Substitutions in a nanobody against a YdhG-like protein

The target was a YdhG-like domain-containing protein from Actinomycetota. The site lay in its N-terminal half, across helices, the adjoining loops and nearby strands.

Target sequence: MDPVQEYVDAVAPGHRPLFDRVNGLILEEFPQASVALSYGMPTYRVEKRRLHIGVWQHGVSIYGWGTDRDGGFSSRHPTLISGKATIRLRSTDMAAVSDEELRALIRAALSP

Starting nanobody (VHH) sequence: EVQLLESGGGEVQPGGSLRLSCAASGFTFSDSIMSWYRQAPGKQREWVSIISKGGNAGYAESVKGRFTISRDNAKNTLYLQMSSLRAEDTAVYYCARVRKPKLNAGRESAVDYWGQGTLVTVKP

In silico complex, binder last:
Amino acid sequence: MDPVQEYVDAVAPGHRPLFDRVNGLILEEFPQASVALSYGMPTYRVEKRRLHIGVWQHGVSIYGWGTDRDGGFSSRHPTLISGKATIRLRSTDMAAVSDEELRALIRAALSP
Amino acid sequence: EVQLLESGGGEVQPGGSLRLSCAASGFTFSDSIMSWYRQAPGKQREWVSIISKGGNAGYAESVKGRFTISRDNAKNTLYLQMSSLRAEDTAVYYCARVRKPKLNAGRESAVDYWGQGTLVTVKP
Repeated sequence: MDPVQEYVDAVAPGHRPLFDRVNGLILEEFPQASVALSYGMPTYRVEKRRLHIGVWQHGVSIYGWGTDRDGGFSSRHPTLISGKATIRLRSTDMAAVSDEELRALIRAALSP
Repeated sequence: EVQLLESGGGEVQPGGSLRLSCAASGFTFSDSIMSWYRQAPGKQREWVSIISKGGNAGYAESVKGRFTISRDNAKNTLYLQMSSLRAEDTAVYYCARVRKPKLNAGRESAVDYWGQGTLVTVKP
């Protein structure tokens, strides 16, 4: 019984494409990442760095990035920032953020 | 047809160095995630190193600092530079192509294609 598998299997169908997109980009950039459930959501760890992704009411949230380690994402997309360090992507507007911008965020957050 | 052909294995003294190569064909190498595994006599095959298409690399703790994975996309070739070799590094080394990653892979193998292997022997 894999808790990460259980989480993924429970992702609502309307959010699954965005979830799979973000997950795929993380693991393509960092195939060495370990993945486990932490704080009830998938957590990607590379060395001493980590990133969490989870599902929210309208899409996928990204946590654990620092504002100094987001590759300028917060400056370019201030309306996608929630609270102190949460990016909230919307499943109905997946084109609002390109794959290249997501890869840049991922590299900034998980690179040593 | 996917082919992965390893070379560069051989006998080496402790503390020595070897460079393994893996020539790849039958797929778009530059879009792949590539990996090295090894299997010592009587042991299970174990992961050694992995490299993303963009060059981000990971290493097993047992080889970190001694081995360097790299790729040359223009030559469709994966490399493993091994240094400070020890007797416990004696194994058949396999080049591998890694499946597109997903969280819910279940019991699918991480590797979809294996090379034939090249033997590295570190003398006592």

All structures and binding effects here were computed, and none was measured. Numbering runs sequentially along each chain rather than by an antibody scheme.

At the start, the binder's CDR2 lay against the target's Glu29 to Gln32 stretch, while CDR3 reached a largely hydrophobic patch around target Val8 and Phe19. Each variant was made from the current lead, initially this starting design, and all substitutions were in the binder.

I33V shortened a CDR1 isoleucine that rested against target Glu28 and Pro31. With this substitution, the complex was predicted to form far less readily. No reliable pose emerged, so it is only an inference that the missing methyl group had helped to fill that space.

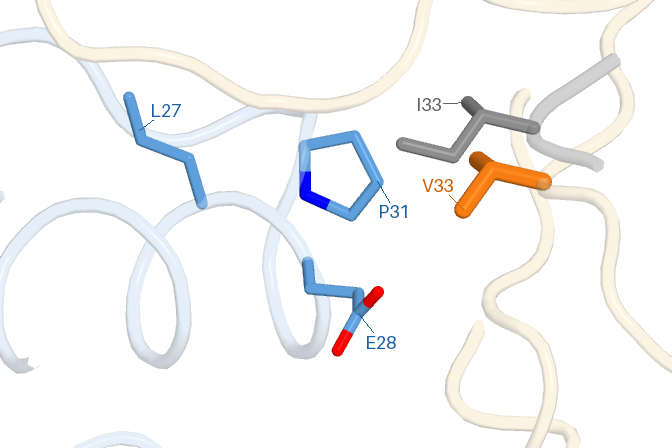
I33V near target Leu27, Glu28 and Pro31, with the old side chain gray, the new one orange and target residues blue. The close-ups each come from a single predicted structure, whose polar contacts are dashed; the discussion ignores those that don't recur across predictions.

I50Y put an aromatic ring in CDR2, where isoleucine had contacted target Pro31 and Gln32. The variant was expected to rank far below the current lead as a binder. It could not be placed with confidence, perhaps because tyrosine was too bulky for the space against that loop.

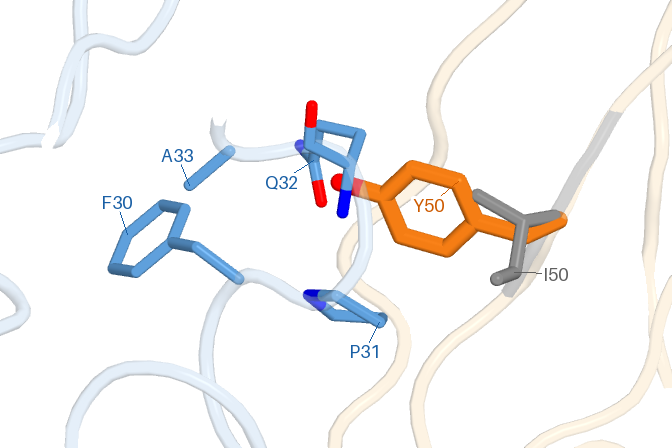
I50Y laid onto the earlier pose, with target Phe30, Pro31, Gln32 and Ala33.

A57S added a hydroxyl to a CDR2 alanine whose backbone hydrogen-bonded to target Gln32. The complex was predicted to hold less tightly than the current lead's. Its geometry was uncertain, and since serine can make the same backbone bond, any harm may have come through the local fit.

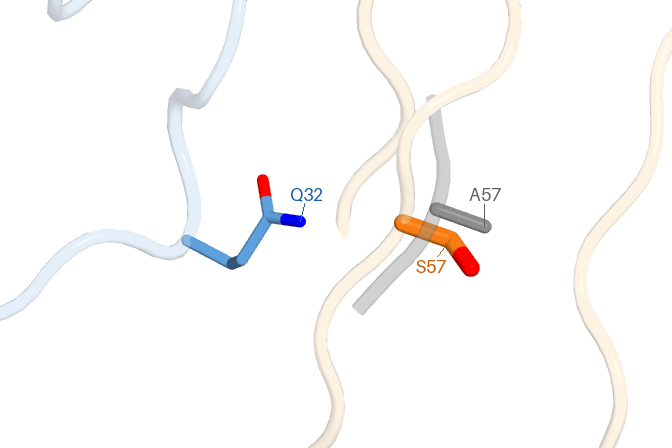
A57S beside target Gln32.

I50L and L103Y came together. Binder Ile50 had touched target Pro31 and Gln32, while Leu103 in CDR3 sat among target Val4, Val8, Phe19, Asn23, Val35 and Tyr44. Predicted binding dropped sharply. No dependable pose was found, and either the altered branching or the larger ring could have spoiled the packing.

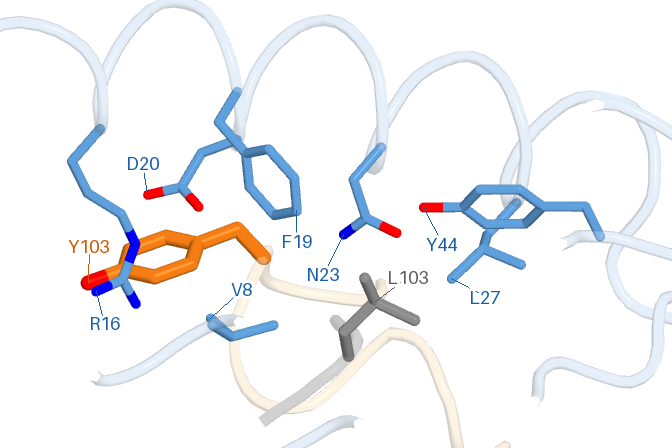
L103Y laid onto the earlier pose, with target residues including Val8, Phe19, Asn23 and Tyr44.

N56S and L103V shortened side chains in CDR2 and CDR3. Binder Asn56 had hydrogen-bonded to the backbone of target Glu29 and touched Phe30, and binder Leu103 had occupied the hydrophobic patch. The modelled interaction suffered badly. There was no trustworthy pose, and although shorter side chains might fall short of their partners, neither substitution could be blamed alone.

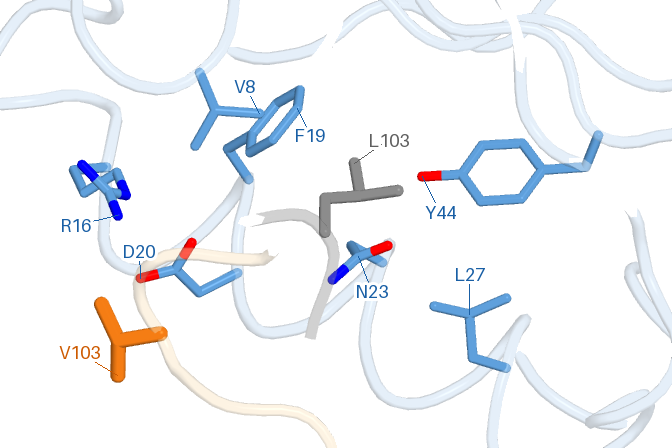
L103V laid onto the earlier pose, with target residues including Val8, Phe19, Leu27 and Tyr44.

I50Q replaced the isoleucine against target Pro31 and Gln32 with a flexible, polar side chain. Predicted binding was severely impaired. The variant found no convincing placement, possibly because an amide is a poor partner for the nonpolar face of a proline ring.

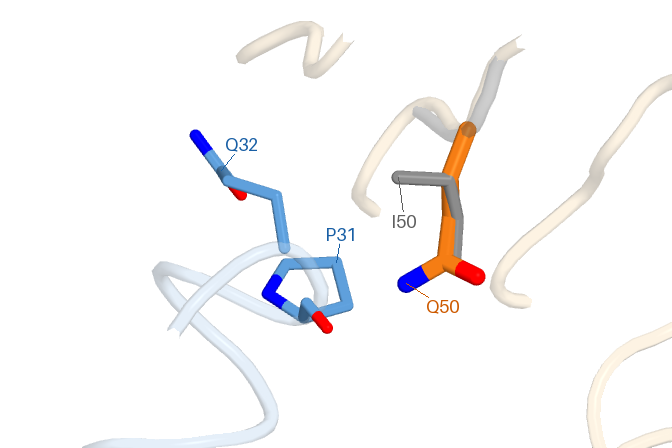
I50Q laid onto the earlier pose, with target Pro31 and Gln32.

G58L added a side chain at a CDR2 glycine that only grazed target Gln32. With this change, the complex was expected to form much less readily. The pose was unresolved. Glycine takes little room and allows unusual backbone angles, and either property might have mattered.

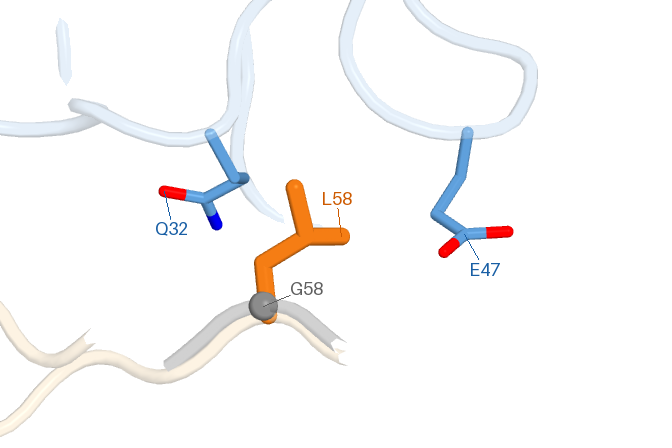
G58L laid onto the earlier pose, with target Gln32 and Glu47.

G106I put a branched side chain on a CDR3 glycine whose backbone hydrogen-bonded to target Gln5. The variant was predicted to rank above the current lead, and replaced it. Ile106 lay against target Gln32 instead. The backbone of binder Lys102 gained a hydrogen bond to target Asn23, and binder Leu103 and Ala105 picked up target Gln5 and Pro31, respectively. Binder Pro101 lost target Glu28, and Leu103 lost target Val35. The benefit probably came from new packing together with a reseated CDR3.

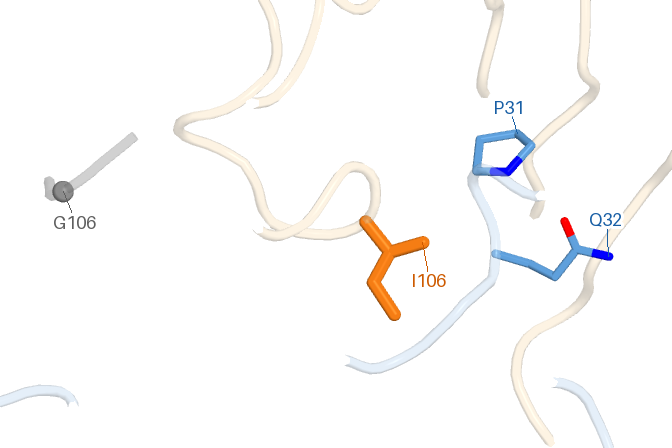
G106I with target Pro31 and Gln32, the old binder laid onto the new pose.

I50Y was then made with Ile106 in place, where binder Ile50 still met target Pro31 and Gln32. The complex was computed to hold far less tightly than the current lead's. Again no pose was reliable, suggesting that the CDR3 change had made no room for a ring.

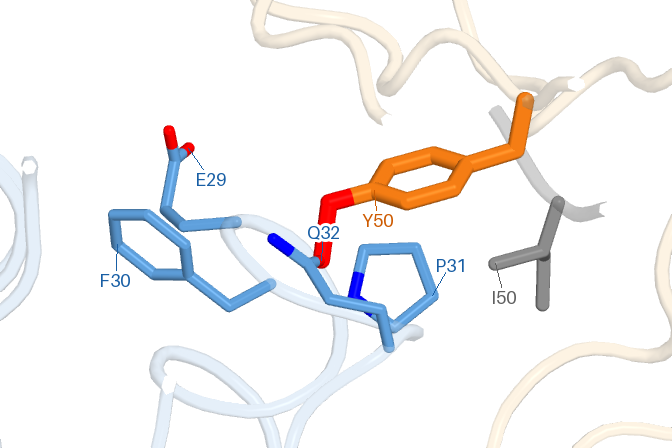
I50Y near target Glu29, Phe30, Pro31 and Gln32.

P101Y replaced a CDR3 proline that leaned on target Leu27. Predicted binding rose, and this variant became the current lead. Tyr101 had no stable target contact itself, but binder Ser52 now packed against target Glu28 and hydrogen-bonded to its side chain and backbone. Binder Ile33 lost target Pro31, and the hydrogen bonds from binder Asn56 to target Glu29 and binder Ala57 to target Gln32 disappeared. Removing proline's backbone constraint may have let the nanobody settle differently.

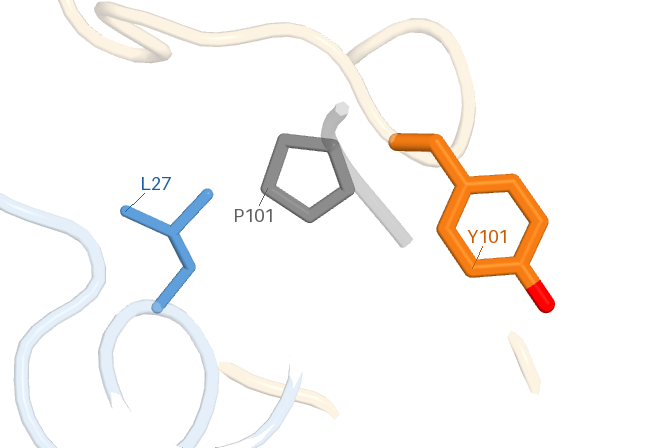
P101Y near target Leu27.

G58E introduced an acid at the glycine that skimmed target Gln32. The predicted interaction suffered greatly. No credible pose resulted. Because neutral leucine had also fared poorly, lost space or backbone freedom seemed a better explanation than charge alone.

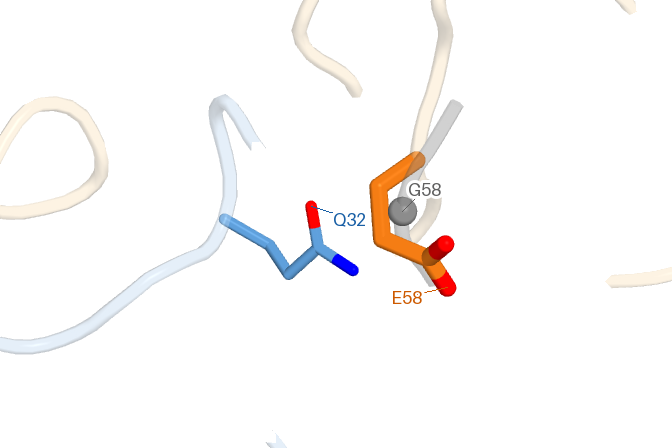
G58E beside target Gln32.

I50L, now on its own, moved the branch point of the side chain facing target Pro31 and Gln32. Computed binding was strongly impaired. Leu50 still touched both residues, so the contacts did not explain the loss. Taken with tyrosine and glutamine, it suggested that isoleucine's exact shape mattered.

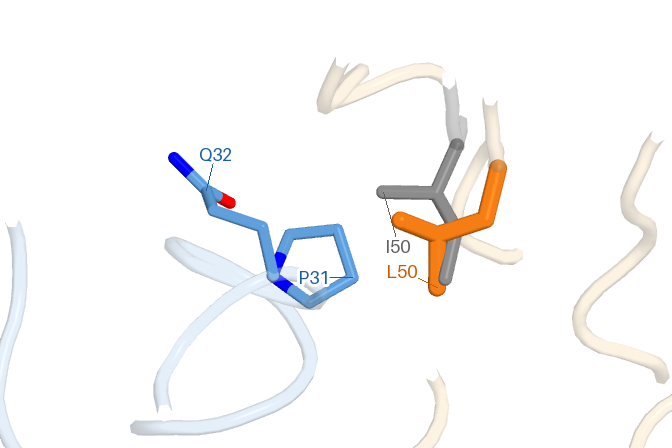
I50L against target Pro31 and Gln32.

S52G removed the side chain of a CDR2 serine that hydrogen-bonded to target Glu28 and packed against it and Pro31. The complex was predicted to form far less readily. Gly52 only brushed those residues, and binder Lys53, Gly54 and Asn56 also lost their existing hydrogen bonds to target Glu28. A new backbone-to-backbone bond from Lys53 to that glutamate and renewed packing by binder Ile33 did not compensate. The serine hydroxyl probably organized the whole network.

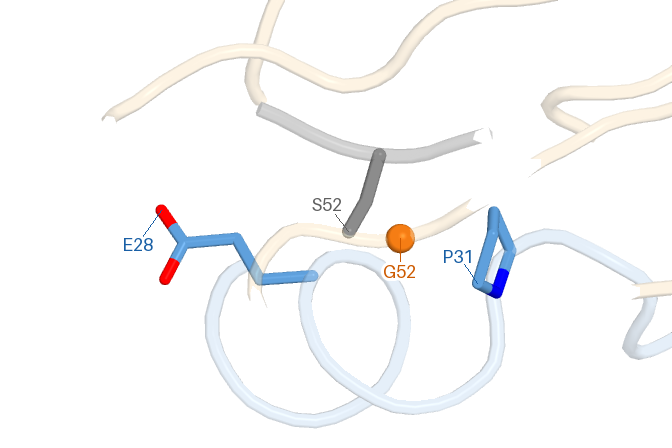
S52G beside target Glu28 and Pro31.

G54A and N56H were combined in CDR2. The Gly54 backbone had hydrogen-bonded to target Glu28, while Asn56 bonded to that residue's backbone and touched target Glu29. The variant was expected to rank below the current lead. Ala54 kept its bond, whereas His56 rested on both glutamates without one. That loss was a plausible cause, though the alanine's effect was not isolated.

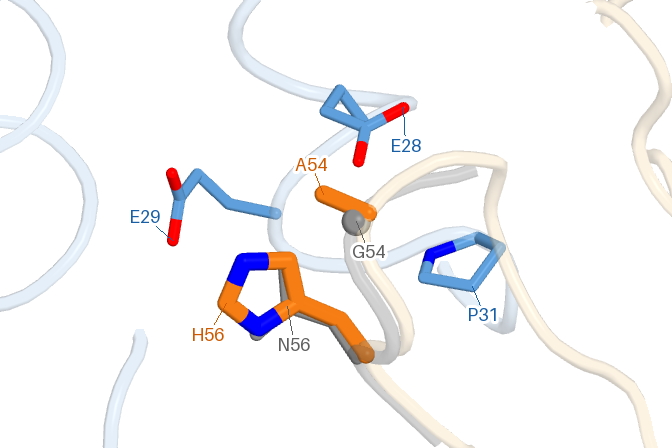
N56H and G54A with target Glu28, Glu29 and Pro31.

A57S was repeated at an alanine that now made only glancing contact with target Gln32. The complex was predicted to hold about as tightly as that of the current lead, which was retained. Ser57 was similarly peripheral. The position may have become more tolerant once its backbone bond to the target had gone.

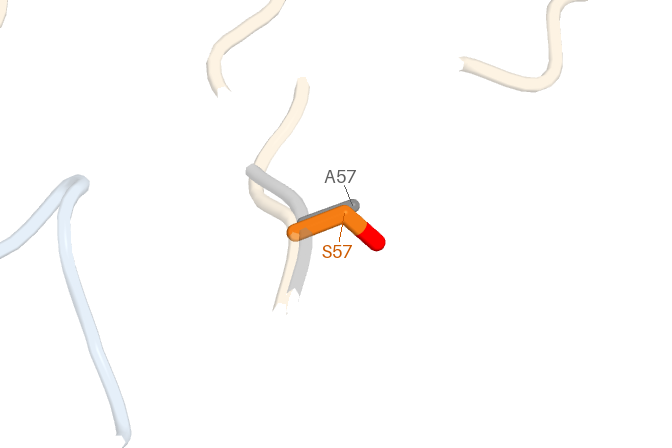
A57S, with no target residue close enough to be drawn.

I51L changed a CDR2 isoleucine that scarcely reached target Pro31. Modelled binding dropped steeply. No pose could be trusted, and so faint a contact did not explain the result. This position usually points into a nanobody's core, so leucine may have disturbed the support for CDR2.

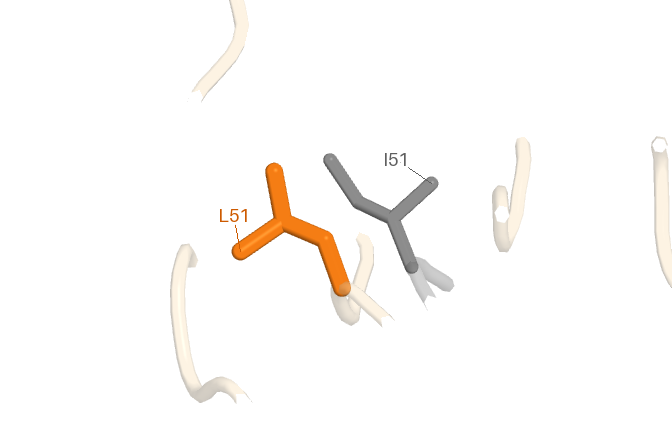
I51L, with no target residue near enough to show.

N56L put a nonpolar residue of similar size in place of the asparagine that bonded to the target's Glu28 backbone and touched Glu29. The computed interaction suffered heavily. Leu56 kept the Glu29 contact but lacked the hydrogen bond, as histidine had, which suggested that the amide's bond was important.

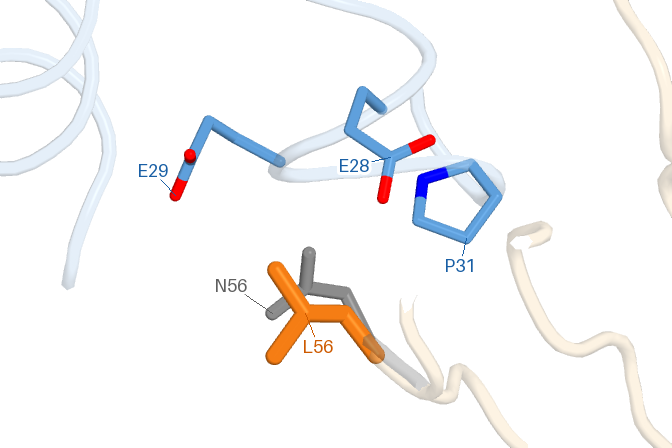
N56L near target Glu28, Glu29 and Pro31.

K102V and E108A removed opposite charges from CDR3. Lys102 by now only brushed target Leu27, and Glu108 had no persistent target contact. Predicted binding was greatly improved, and both substitutions entered the current lead. The Val102 backbone hydrogen-bonded to target Asn23, Ala108 made no steady contact, and binder Leu103 regained target Val8 and Phe19. Beta-branched valine may have steadied the loop, but the credit could not be divided between the substitutions.

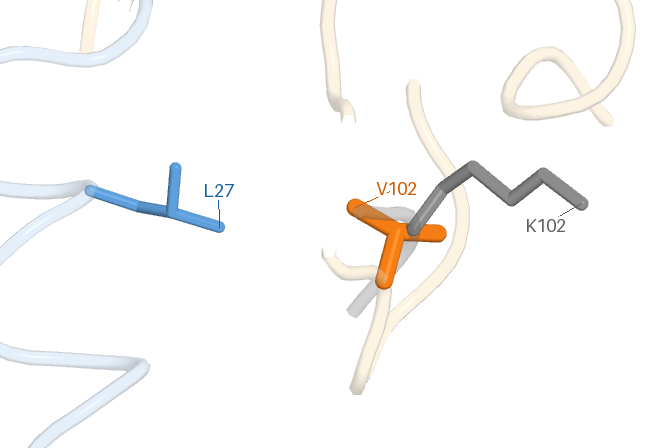
K102V near target Leu27.

Y101P and V102W restored the original proline and enlarged its neighbor. Tyr101 had come to lie against target Asp20, and the Val102 backbone bonded to target Asn23. With this pair, the complex was expected to form much less readily. Trp102 kept the backbone bond, but Pro101 had no lasting contact and binder Leu103 lost target Phe19. Either substitution could have shifted the loop.

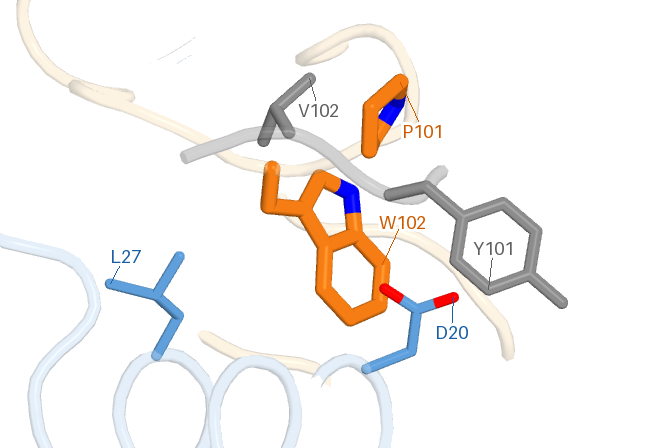
V102W and Y101P with target Asp20 and Leu27.

The best design overall carried P101Y, K102V, G106I and E108A. It was predicted to bind far better than the start, with a confidently modelled interface.

Final sequence: EVQLLESGGGEVQPGGSLRLSCAASGFTFSDSIMSWYRQAPGKQREWVSIISKGGNAGYAESVKGRFTISRDNAKNTLYLQMSSLRAEDTAVYYCARVRKYVLNAIRASAVDYWGQGTLVTVKP

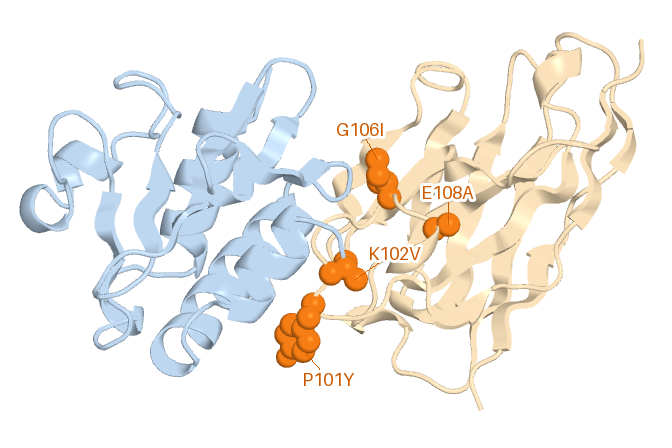
The whole final complex, with the target pale blue, the binder pale orange and side chains that differ from the start as orange spheres.

For this target, the predictions favored a closely fitted CDR2. That meant isoleucine at binder position 50 against target Pro31 and Gln32, with the small polar Ser52 and Asn56 and the backbones of binder Lys53 and Gly54 hydrogen-bonding to target Glu28.

In CDR3, they favored an aliphatic Leu103 on target Val4, Gln5, Val8, Phe19 and Val35, a hydrophobic Ile106 on target Gln32, and tyrosine over proline at 101. Val102, bonded through its backbone to target Asn23, was favored together with Ala108. Binder Trp47, Asn104 and Ala105 also met the target, and binder Lys64 and Arg107 formed salt bridges with target Glu47 and Asp2, respectively, but none of these was varied.

The predictions argued against swapping binder Ile50 or Ile51 even for leucine, putting a sizeable side chain at Gly58, or giving up the hydrogen bonds of Ser52 and Asn56. Shortening Ile33 was disfavored in the starting design. Tyrosine or valine at 103 and tryptophan at 102 also looked unfavorable, though each was seen only alongside another substitution.